Interviewer: The target is a MarR family winged helix-turn-helix transcriptional regulator from Actinomycetes.

Target sequence: MTGDGAVDAAAKAQELRVAIGRVARRMRQIYAMHDGTGPSFTEVAILVHLAREGPTSPTQLAGRERVTTQAIAAVIRELESRKLVRRAPHPGDGRRTVITITPAGRAVIGDRELAVMSGLVRALEDAFNVTERRRLETVTPLLNRLADMM

Starting binder: SKRIEEIYEKLNDEQKEQLEDAVKMLEKVYKQNGGKITYMQVELAYEVNFGDFSGLSKEQKEEIIEALYEEFQ

Backbone model:
């Protein structure tokens, strides 16, 4: 490969990296800022943590979120009032509590995942013609192969 | 504000776009949160908008988060 060829390949790889990153960023933004009647930005972060890591004590949540136990208690009460979380006795110490996500809380996460999918579908329908959508369909397995080989 | 501007000038074009998006997100959160922004909200906005491979060092990430937090105080 000549010097010009190597520079061209690096430039194209950079363009691809940036384009992929921009799409991924838009999806994260839709997820984080879904405008439905769902919980606030902070409340969603707590729900995502609970869904991923499981039952967590209020003290652990306060430490993780860099807030006082009083501040985290207010957020937990709001989530609990909406039935998105519940309190349960700590399995090893019944005087302590843990916070657990509920099925309604998981539904909030699912709605945000659906919002991301809907946004992608709408963009494809509104901004792309049939030929362009077909081209994107052929690109998907190539992106998967790229991910496997990296 | 001066700190954010100094950081912005040093960023590449994609990082500038990422920072601009983070600010817009925090402005919306600020209005929704009664004119308050917590450190945790800034960290989340950074993660959403810069992602895992922004090309920024750990030190640069921390500097941006701190500057964003200051911007909304």
């Amino acid at each position: 490969m000549t010097g010009d060829g190597a520079v061209d390949a690096a430039a194209k790889a950079q363009e691809l990296r940036v384009a992929i990153g921009r799409v991924a960023r838009r999806m994260r933004q839709i997820y984080a800022m879904h405008d439905g009647t769902g919980p606030s930005f902070t409340e969603v972060a707590i729900l995502v943590h609970l869904a991923r890591e499981g039952p967590t004590s209020p003290t652990q949540l306060a430490g993780r979120e860099r807030v006082t136990t009083q501040a985290i208690a207010a957020v937990i009460r709001e989530l609990e009032s909406r039935k998105l979380v519940r309190r349960a006795p700590h399995p090893g110490d019944g005087r302590r509590t843990v916070i657990t996500i509920t099925p309604a809380g998981r539904a909030v996460i699912g709605d945000r995942e659906l919002a991301v999918m809907s946004g992608l579908v709408r963009a494809l329908e509104d901004a792309f013609n049939v030929t362009e959508r077909r081209r994107l369909e052929t690109v998907t397995p190539l992106l998967n192969r790229l991910a496997d080989m990296m | 504000s001066k700190r954010i501007e100094e950081i912005y000038e040093k960023l590449n074009d994609e990082q500038k776009e990422q920072l601009e998006d983070a600010v817009k997100m925090l402005e919306k959160v600020y209005k929704q949160n009664g004119g308050k922004i917590t450190y945790m909200q800034v960290e989340l906005a950074y993660e959403v908008n810069f992602g895992d491979f922004s090309g920024l060092s750990k030190e640069q990430k921390e500097e941006i988060i701190e500057a964003l937090y200051e911007e909304f105080q």

Designer: Every structure and binding effect here is computed, not measured.

Interviewer: Does the first round, M40I+Q41E+L44Y, make this a weaker binder?

Designer: Not weaker; it is predicted to be stronger, and becomes the template. All three mutations lie in binder helix 3. Y44 keeps leucine's contacts with target F41 and A45 and also reaches A32. E41 settles against target F41 and T42, hydrogen-bonding to T42, where glutamine only grazed them. I40 gives up methionine's contact with target T42 and brushes A45, L61, E65 and I72. Broader aromatic coverage and the new hydrogen bond plausibly help, but the mutations share the credit.

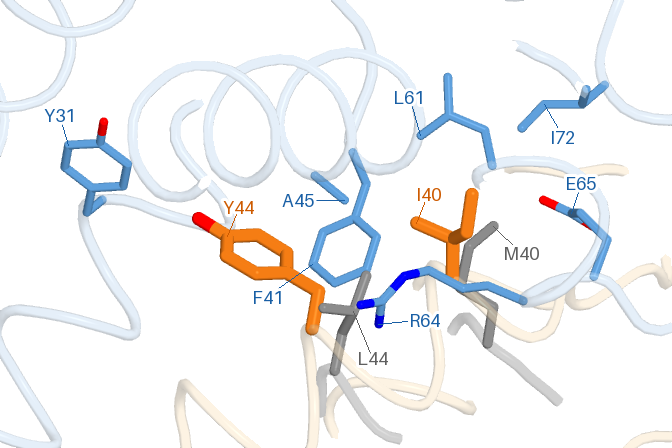
L44Y and M40I near target F41, A45, L61 and I72, with old side chains gray, new ones orange and target residues blue. Each close-up shows one of several predicted models, with close polar atoms joined by dashes; only those that persist from model to model count as bonds in the text.

Interviewer: Should I worry that I40F might wreck binding?

Designer: No, it seems to leave predicted binding alone. The ring rests against target A45, I46 and L61, a hydrophobic patch that isoleucine hardly reached. The contacts don't explain why that brings no gain, and the template keeps I40.

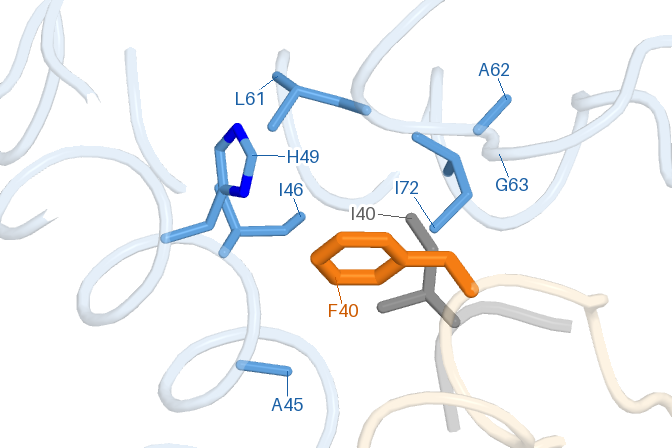
I40F with target A45, I46, H49, L61 and I72.

Interviewer: Is binding enhanced by A45F+V48S+G51I?

Designer: No, it is predicted to be greatly diminished, with no reliable bound structure. In the template, binder V48 nestles against target R28, Q29 and A32, while binder A45 and loop residue G51 skim target F41 and R28, respectively. Serine removes nonpolar surface and the other mutations add bulk, so any could be responsible.

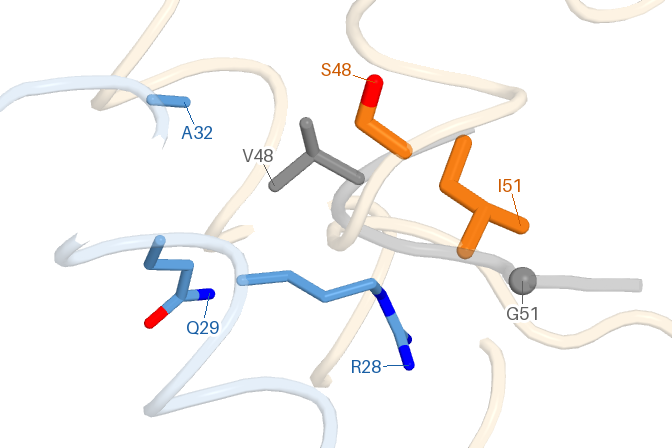
V48S and G51I laid onto the earlier design's pose, beside target R28, Q29 and A32.

Interviewer: How does V48T+N49D+Y69F compare with the template?

Designer: It probably underperforms by a wide margin, and its placement on the target is uncertain. Threonine puts a hydroxyl into valine's nonpolar contact, and aspartate changes the binder amide that hydrogen-bonds to target Q29. Binder Y69, in helix 4, had no stable contact to lose. I suspect the helix 3 mutations, though neither is isolated.

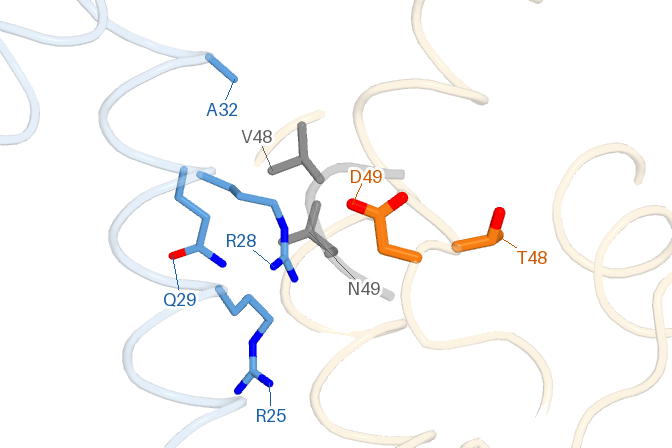
N49D and V48T laid onto the earlier design's pose, near target R25, R28, Q29 and A32.

Interviewer: Would V48F alone weaken the binder?

Designer: Yes, it is predicted to be much weaker, again without a dependable binding arrangement. The backbone of binder V48 hydrogen-bonds to target R28, holding its side chain close to R28, Q29 and A32. I infer that the space suits valine and cannot take a ring.

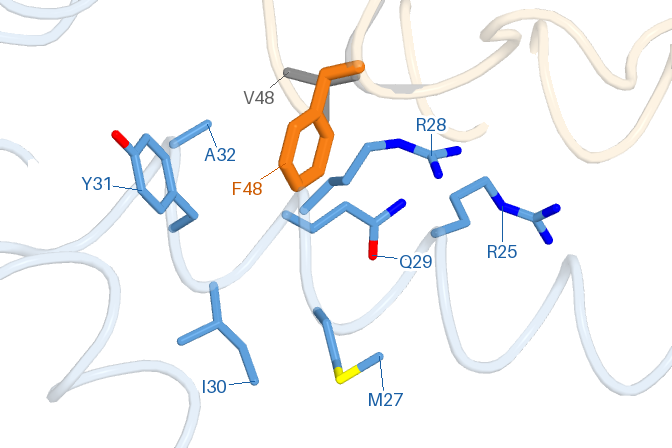
V48F laid onto the earlier design's pose, among target R25, R28, Q29 and A32.

Interviewer: Is E17R+Q32E+Y39H cause for concern?

Designer: Yes, binding is predicted to worsen. E17, in binder helix 2, formed salt bridges with target R22 and R25, and arginine puts a positive charge beside them instead. Binder D21 also loses its bridge to target R26. H39 still touches target R66 but lacks tyrosine's hydrogen bond to it and contact with E65, while E32 loses a faint contact with target M33. Repulsion is a likely contributor, though the mutations can't be separated.

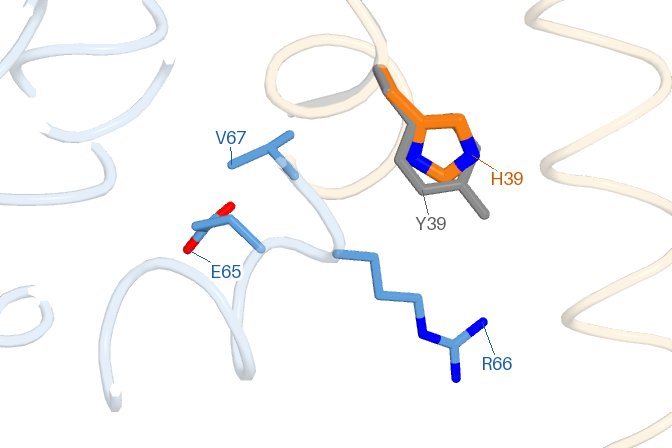
Y39H beside target E65, R66 and V67, with the old binder laid onto the new pose.

Interviewer: Does V29A improve binding?

Designer: No, predicted binding falls. Valine, in binder helix 2, touched target M33 and F41, whereas alanine reaches only F41. New contacts appear elsewhere, including a hydrogen bond from binder N33 to target T42, but they apparently don't make up for the smaller hydrophobic side chain.

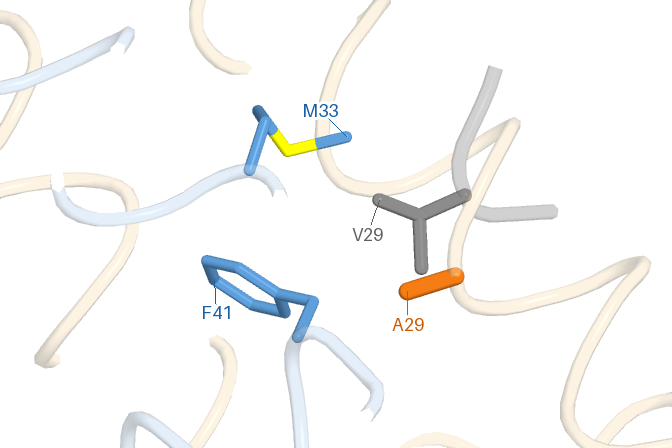
V29A with target M33 and F41.

Interviewer: Evaluate Y39R against the template.

Designer: It probably outperforms the template, and takes its place. Tyrosine lay against target E65 and R66 and hydrogen-bonded to R66, yet arginine makes no lasting contact, and binder E66 loses its salt bridge to target R66. Meanwhile, binder K36 gains contact with target V67, and binder T38 with target T68 and I72. The benefit may be indirect, with the loop before helix 3 settling closer.

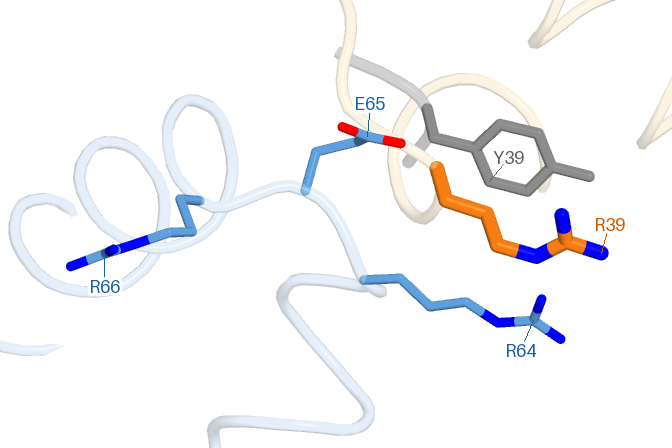
Y39R near target R64, E65 and R66.

Interviewer: Might A45V make the binder weaker?

Designer: Yes, weaker in the prediction. Valine presses on target F41, which alanine only skimmed, but the contacts just gained by binder K36 and T38 disappear. Extra bulk here may nudge helix 3 enough to lift the neighbouring loop away.

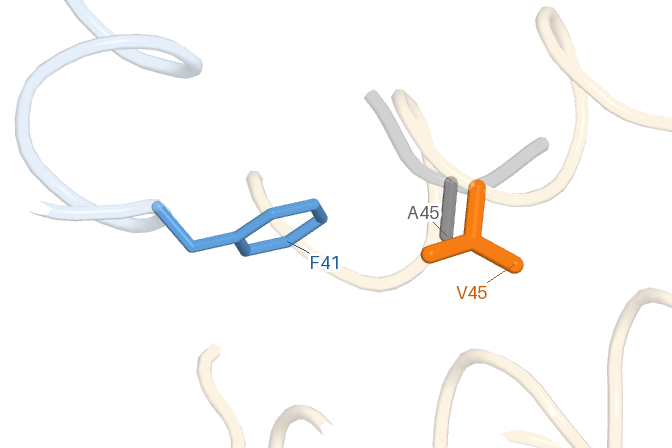
A45V beside target F41.

Interviewer: I'm worried Y44E might damage binding. Should I be?

Designer: Yes, binding is expected to decline. In the template, the tyrosine spreads across target A32, F41, V44, A45 and V48. Glutamate keeps only F41, and binder M25 loses its own contact with that residue. A charged side chain seems a poor cover for such a nonpolar surface.

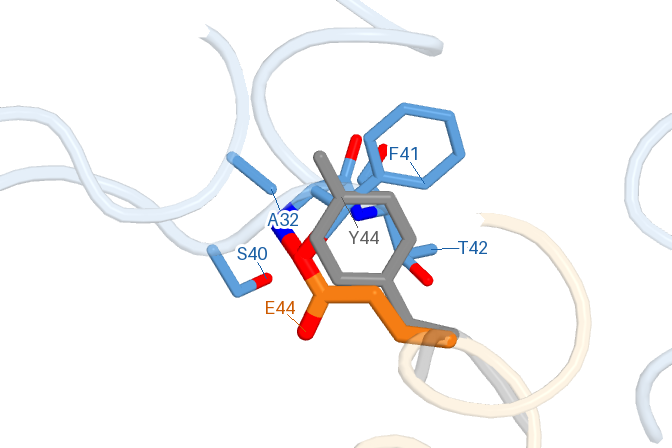
Y44E near target A32, F41 and T42, with the old binder laid onto the new pose.

Interviewer: Is binding enhanced by E41Y?

Designer: No, it is predicted to drop sharply. Glutamate lay against target F41 and T42 and hydrogen-bonded to T42, while tyrosine touches target S40 instead. The binder shifts, and its M25 comes away from target Q29 and F41. The ring probably cannot fit where glutamate sat or replace its hydrogen bond.

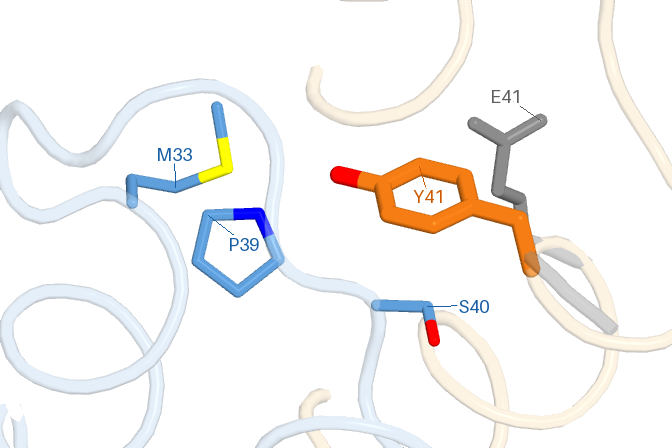
E41Y near target M33, P39 and S40, with the old binder laid onto the new pose.

Interviewer: How does I40F fare against the present template?

Designer: It probably does better, and becomes the new template. Isoleucine now touches target A45, I46, H49 and L61. Phenylalanine trades H49 for I72 and plausibly fills this hydrophobic patch more fully, although binder K36, T38 and Y44 give up some contact. The same mutation looked neutral before Y39R, so its value seems to depend on its neighbour.

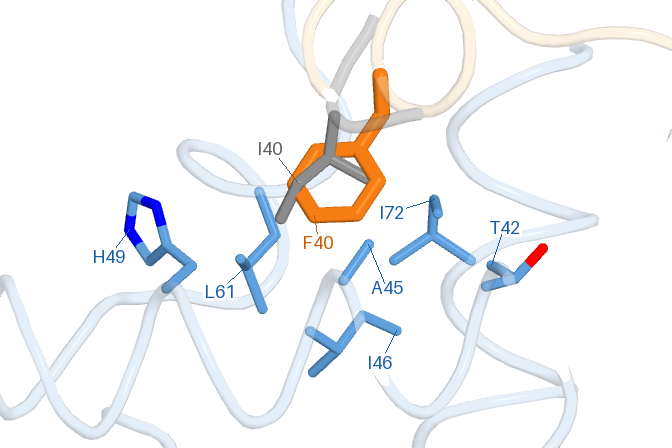
I40F with target A45, I46, H49, L61 and I72.

Interviewer: Does E41I+V48Y+F50Q give a weaker binder?

Designer: Yes, far weaker as modelled, and no convincing complex emerges. Isoleucine cannot make E41's hydrogen bond to target T42, and tyrosine brings a ring to binder position 48, where phenylalanine fared badly. Binder F50 had only grazed target R28. The first two look likelier causes, but that is inference.

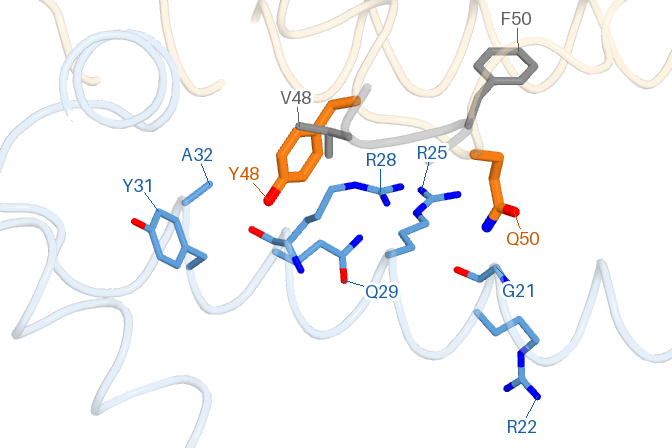
V48Y and F50Q near target R25, R28, Q29 and A32.

Interviewer: Could F40M+Y44F+V48I spoil binding?

Designer: Yes, it is predicted to worsen greatly. Methionine keeps only target I46 from the patch that F40 covered, and binder Y69 loses the hydrogen bond it now makes to target E65. F44 retains tyrosine's contacts and adds target V44, while I48 keeps valine's. The loss at position 40 is the most visible, but may not be the whole cause.

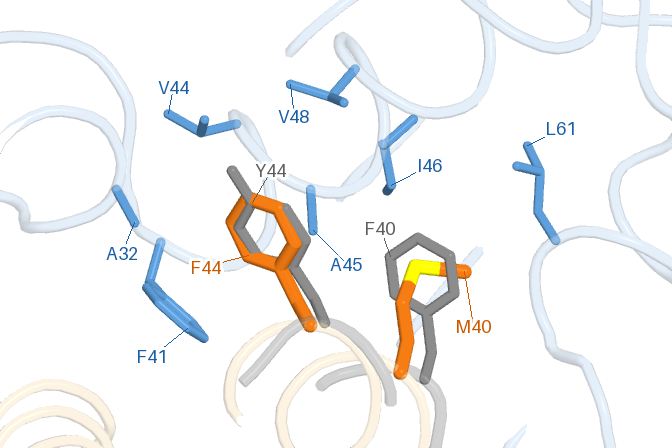
F40M and Y44F with target A32, F41, A45, I46 and L61.

Interviewer: Does E41M+Y44F+V48I strengthen binding?

Designer: No, predicted binding is much diminished. Methionine stays against target F41 but loses T42 and its hydrogen bond. F44 and I48 again preserve the old contacts. That pair appears in both this round and the previous one, so the missing hydroxyl or extra carbon could carry a cost the contacts don't reveal.

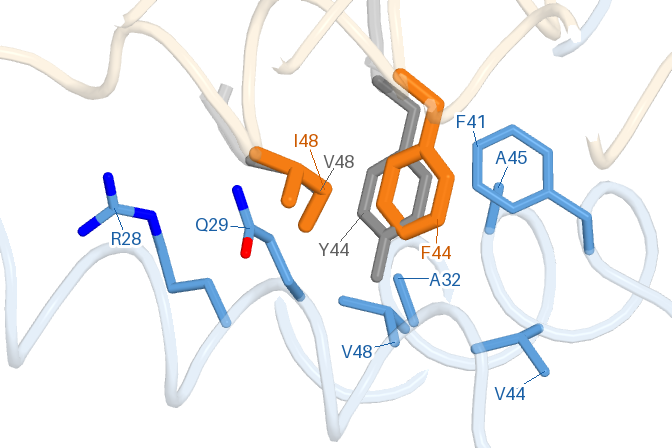
Y44F and V48I with target R28, Q29, A32, F41 and A45.

Interviewer: Assess V48Q against the template.

Designer: It probably falls far short. The backbone hydrogen bond to target R28 survives, but valine's snug fit against R28, Q29 and A32 is gone, and binder Y69 leaves target E65. Together with V48F, this suggests the site needs a side chain that is both compact and nonpolar.

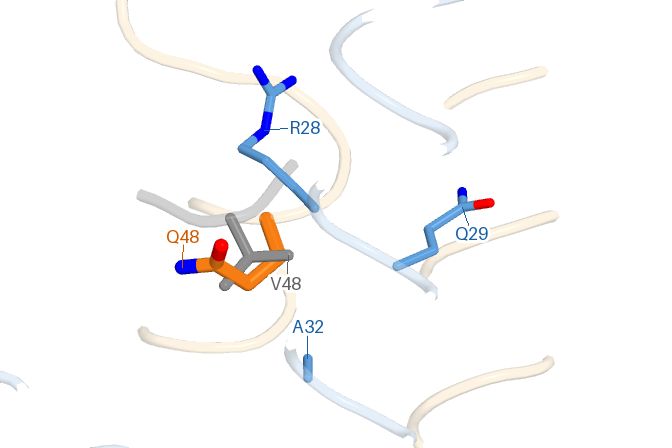
V48Q with target R28, Q29 and A32.

Interviewer: Would F40Y+Y44A+A45L weaken the binder?

Designer: Yes, severely, according to the prediction. Y40 hydrogen-bonds to target E65 and keeps A45 but leaves I46, L61 and I72. A44 loses target A32 and A45, and although L45 leans on target F41, binder M25 and V29 both lose it. The new polar contact apparently cannot offset so much lost hydrophobic contact.

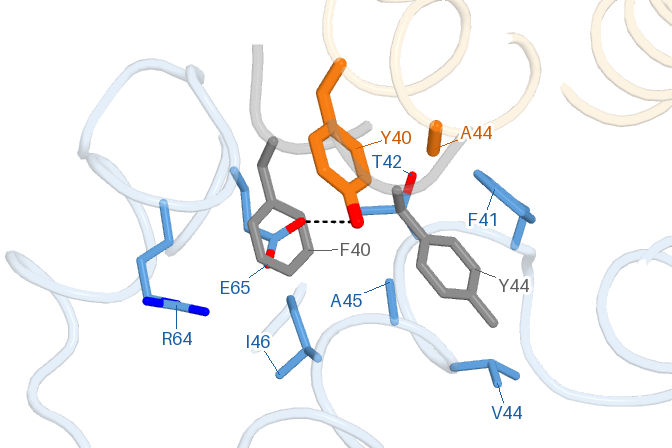
F40Y and Y44A near target F41, A45, I46 and E65.

Interviewer: Should I be uneasy about D21K+F40L+Y69D?

Designer: Yes, binding is predicted to be far worse, with no trustworthy placement on the target. Binder D21 formed salt bridges with target R25 and R26 and hydrogen-bonded to Q29, and lysine reverses its charge. Leucine offers less surface than F40, and D69 replaces a hydrogen-bond partner of target E65 with a like charge. Each could contribute.

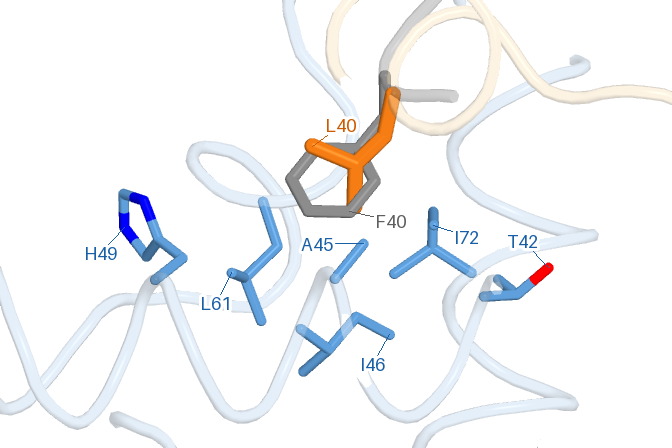
F40L with target A45, I46, L61 and I72.

Interviewer: Which design comes out best overall?

Designer: The template carrying Y39R+M40F+Q41E+L44Y. It has a confidently modelled interface and is predicted to bind far better than the starting design.

Its sequence: SKRIEEIYEKLNDEQKEQLEDAVKMLEKVYKQNGGKITRFEVEYAYEVNFGDFSGLSKEQKEEIIEALYEEFQ

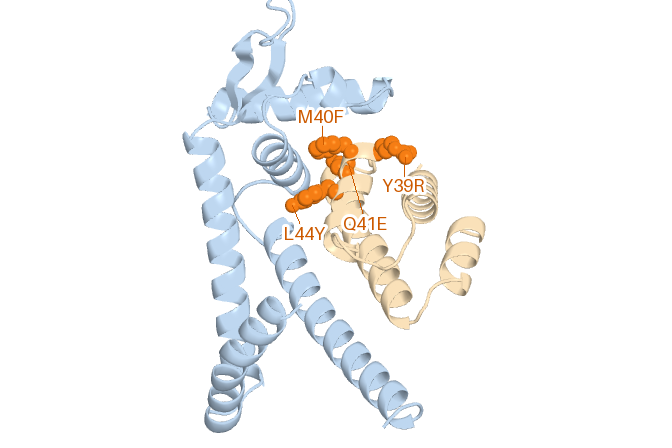
The whole final complex, with the target pale blue, the binder pale orange and side chains that differ from the start as orange spheres.

Interviewer: What does this target want from a binder?

Designer: The predictions favor acidic residues on binder helix 2, with E14, E17 and D21 facing target R17, R22, R25 and R26. Further along, binder M25 and V29 supply hydrophobic side chains against target F41.

On helix 3, they favor phenylalanine at 40 for target A45, I46, L61 and I72, at least with arginine at 39. Position 41 suits glutamate, hydrogen-bonding to target T42, and position 44 suits tyrosine, covering target A32, F41 and A45. Position 45 does best as alanine, and position 48 as valine, tucked against target R28, Q29 and A32. Binder E47, N49 and Y69 add polar links to target R52, Q29 and E65, respectively, though none is tested alone.

The predictions argue against rings at binder 41 or 48, a polar side chain at 48, extra bulk at 45, an acid at 44 and trimming V29. Positive charges facing the target's arginines also look unwise, though that evidence comes only from combined mutations.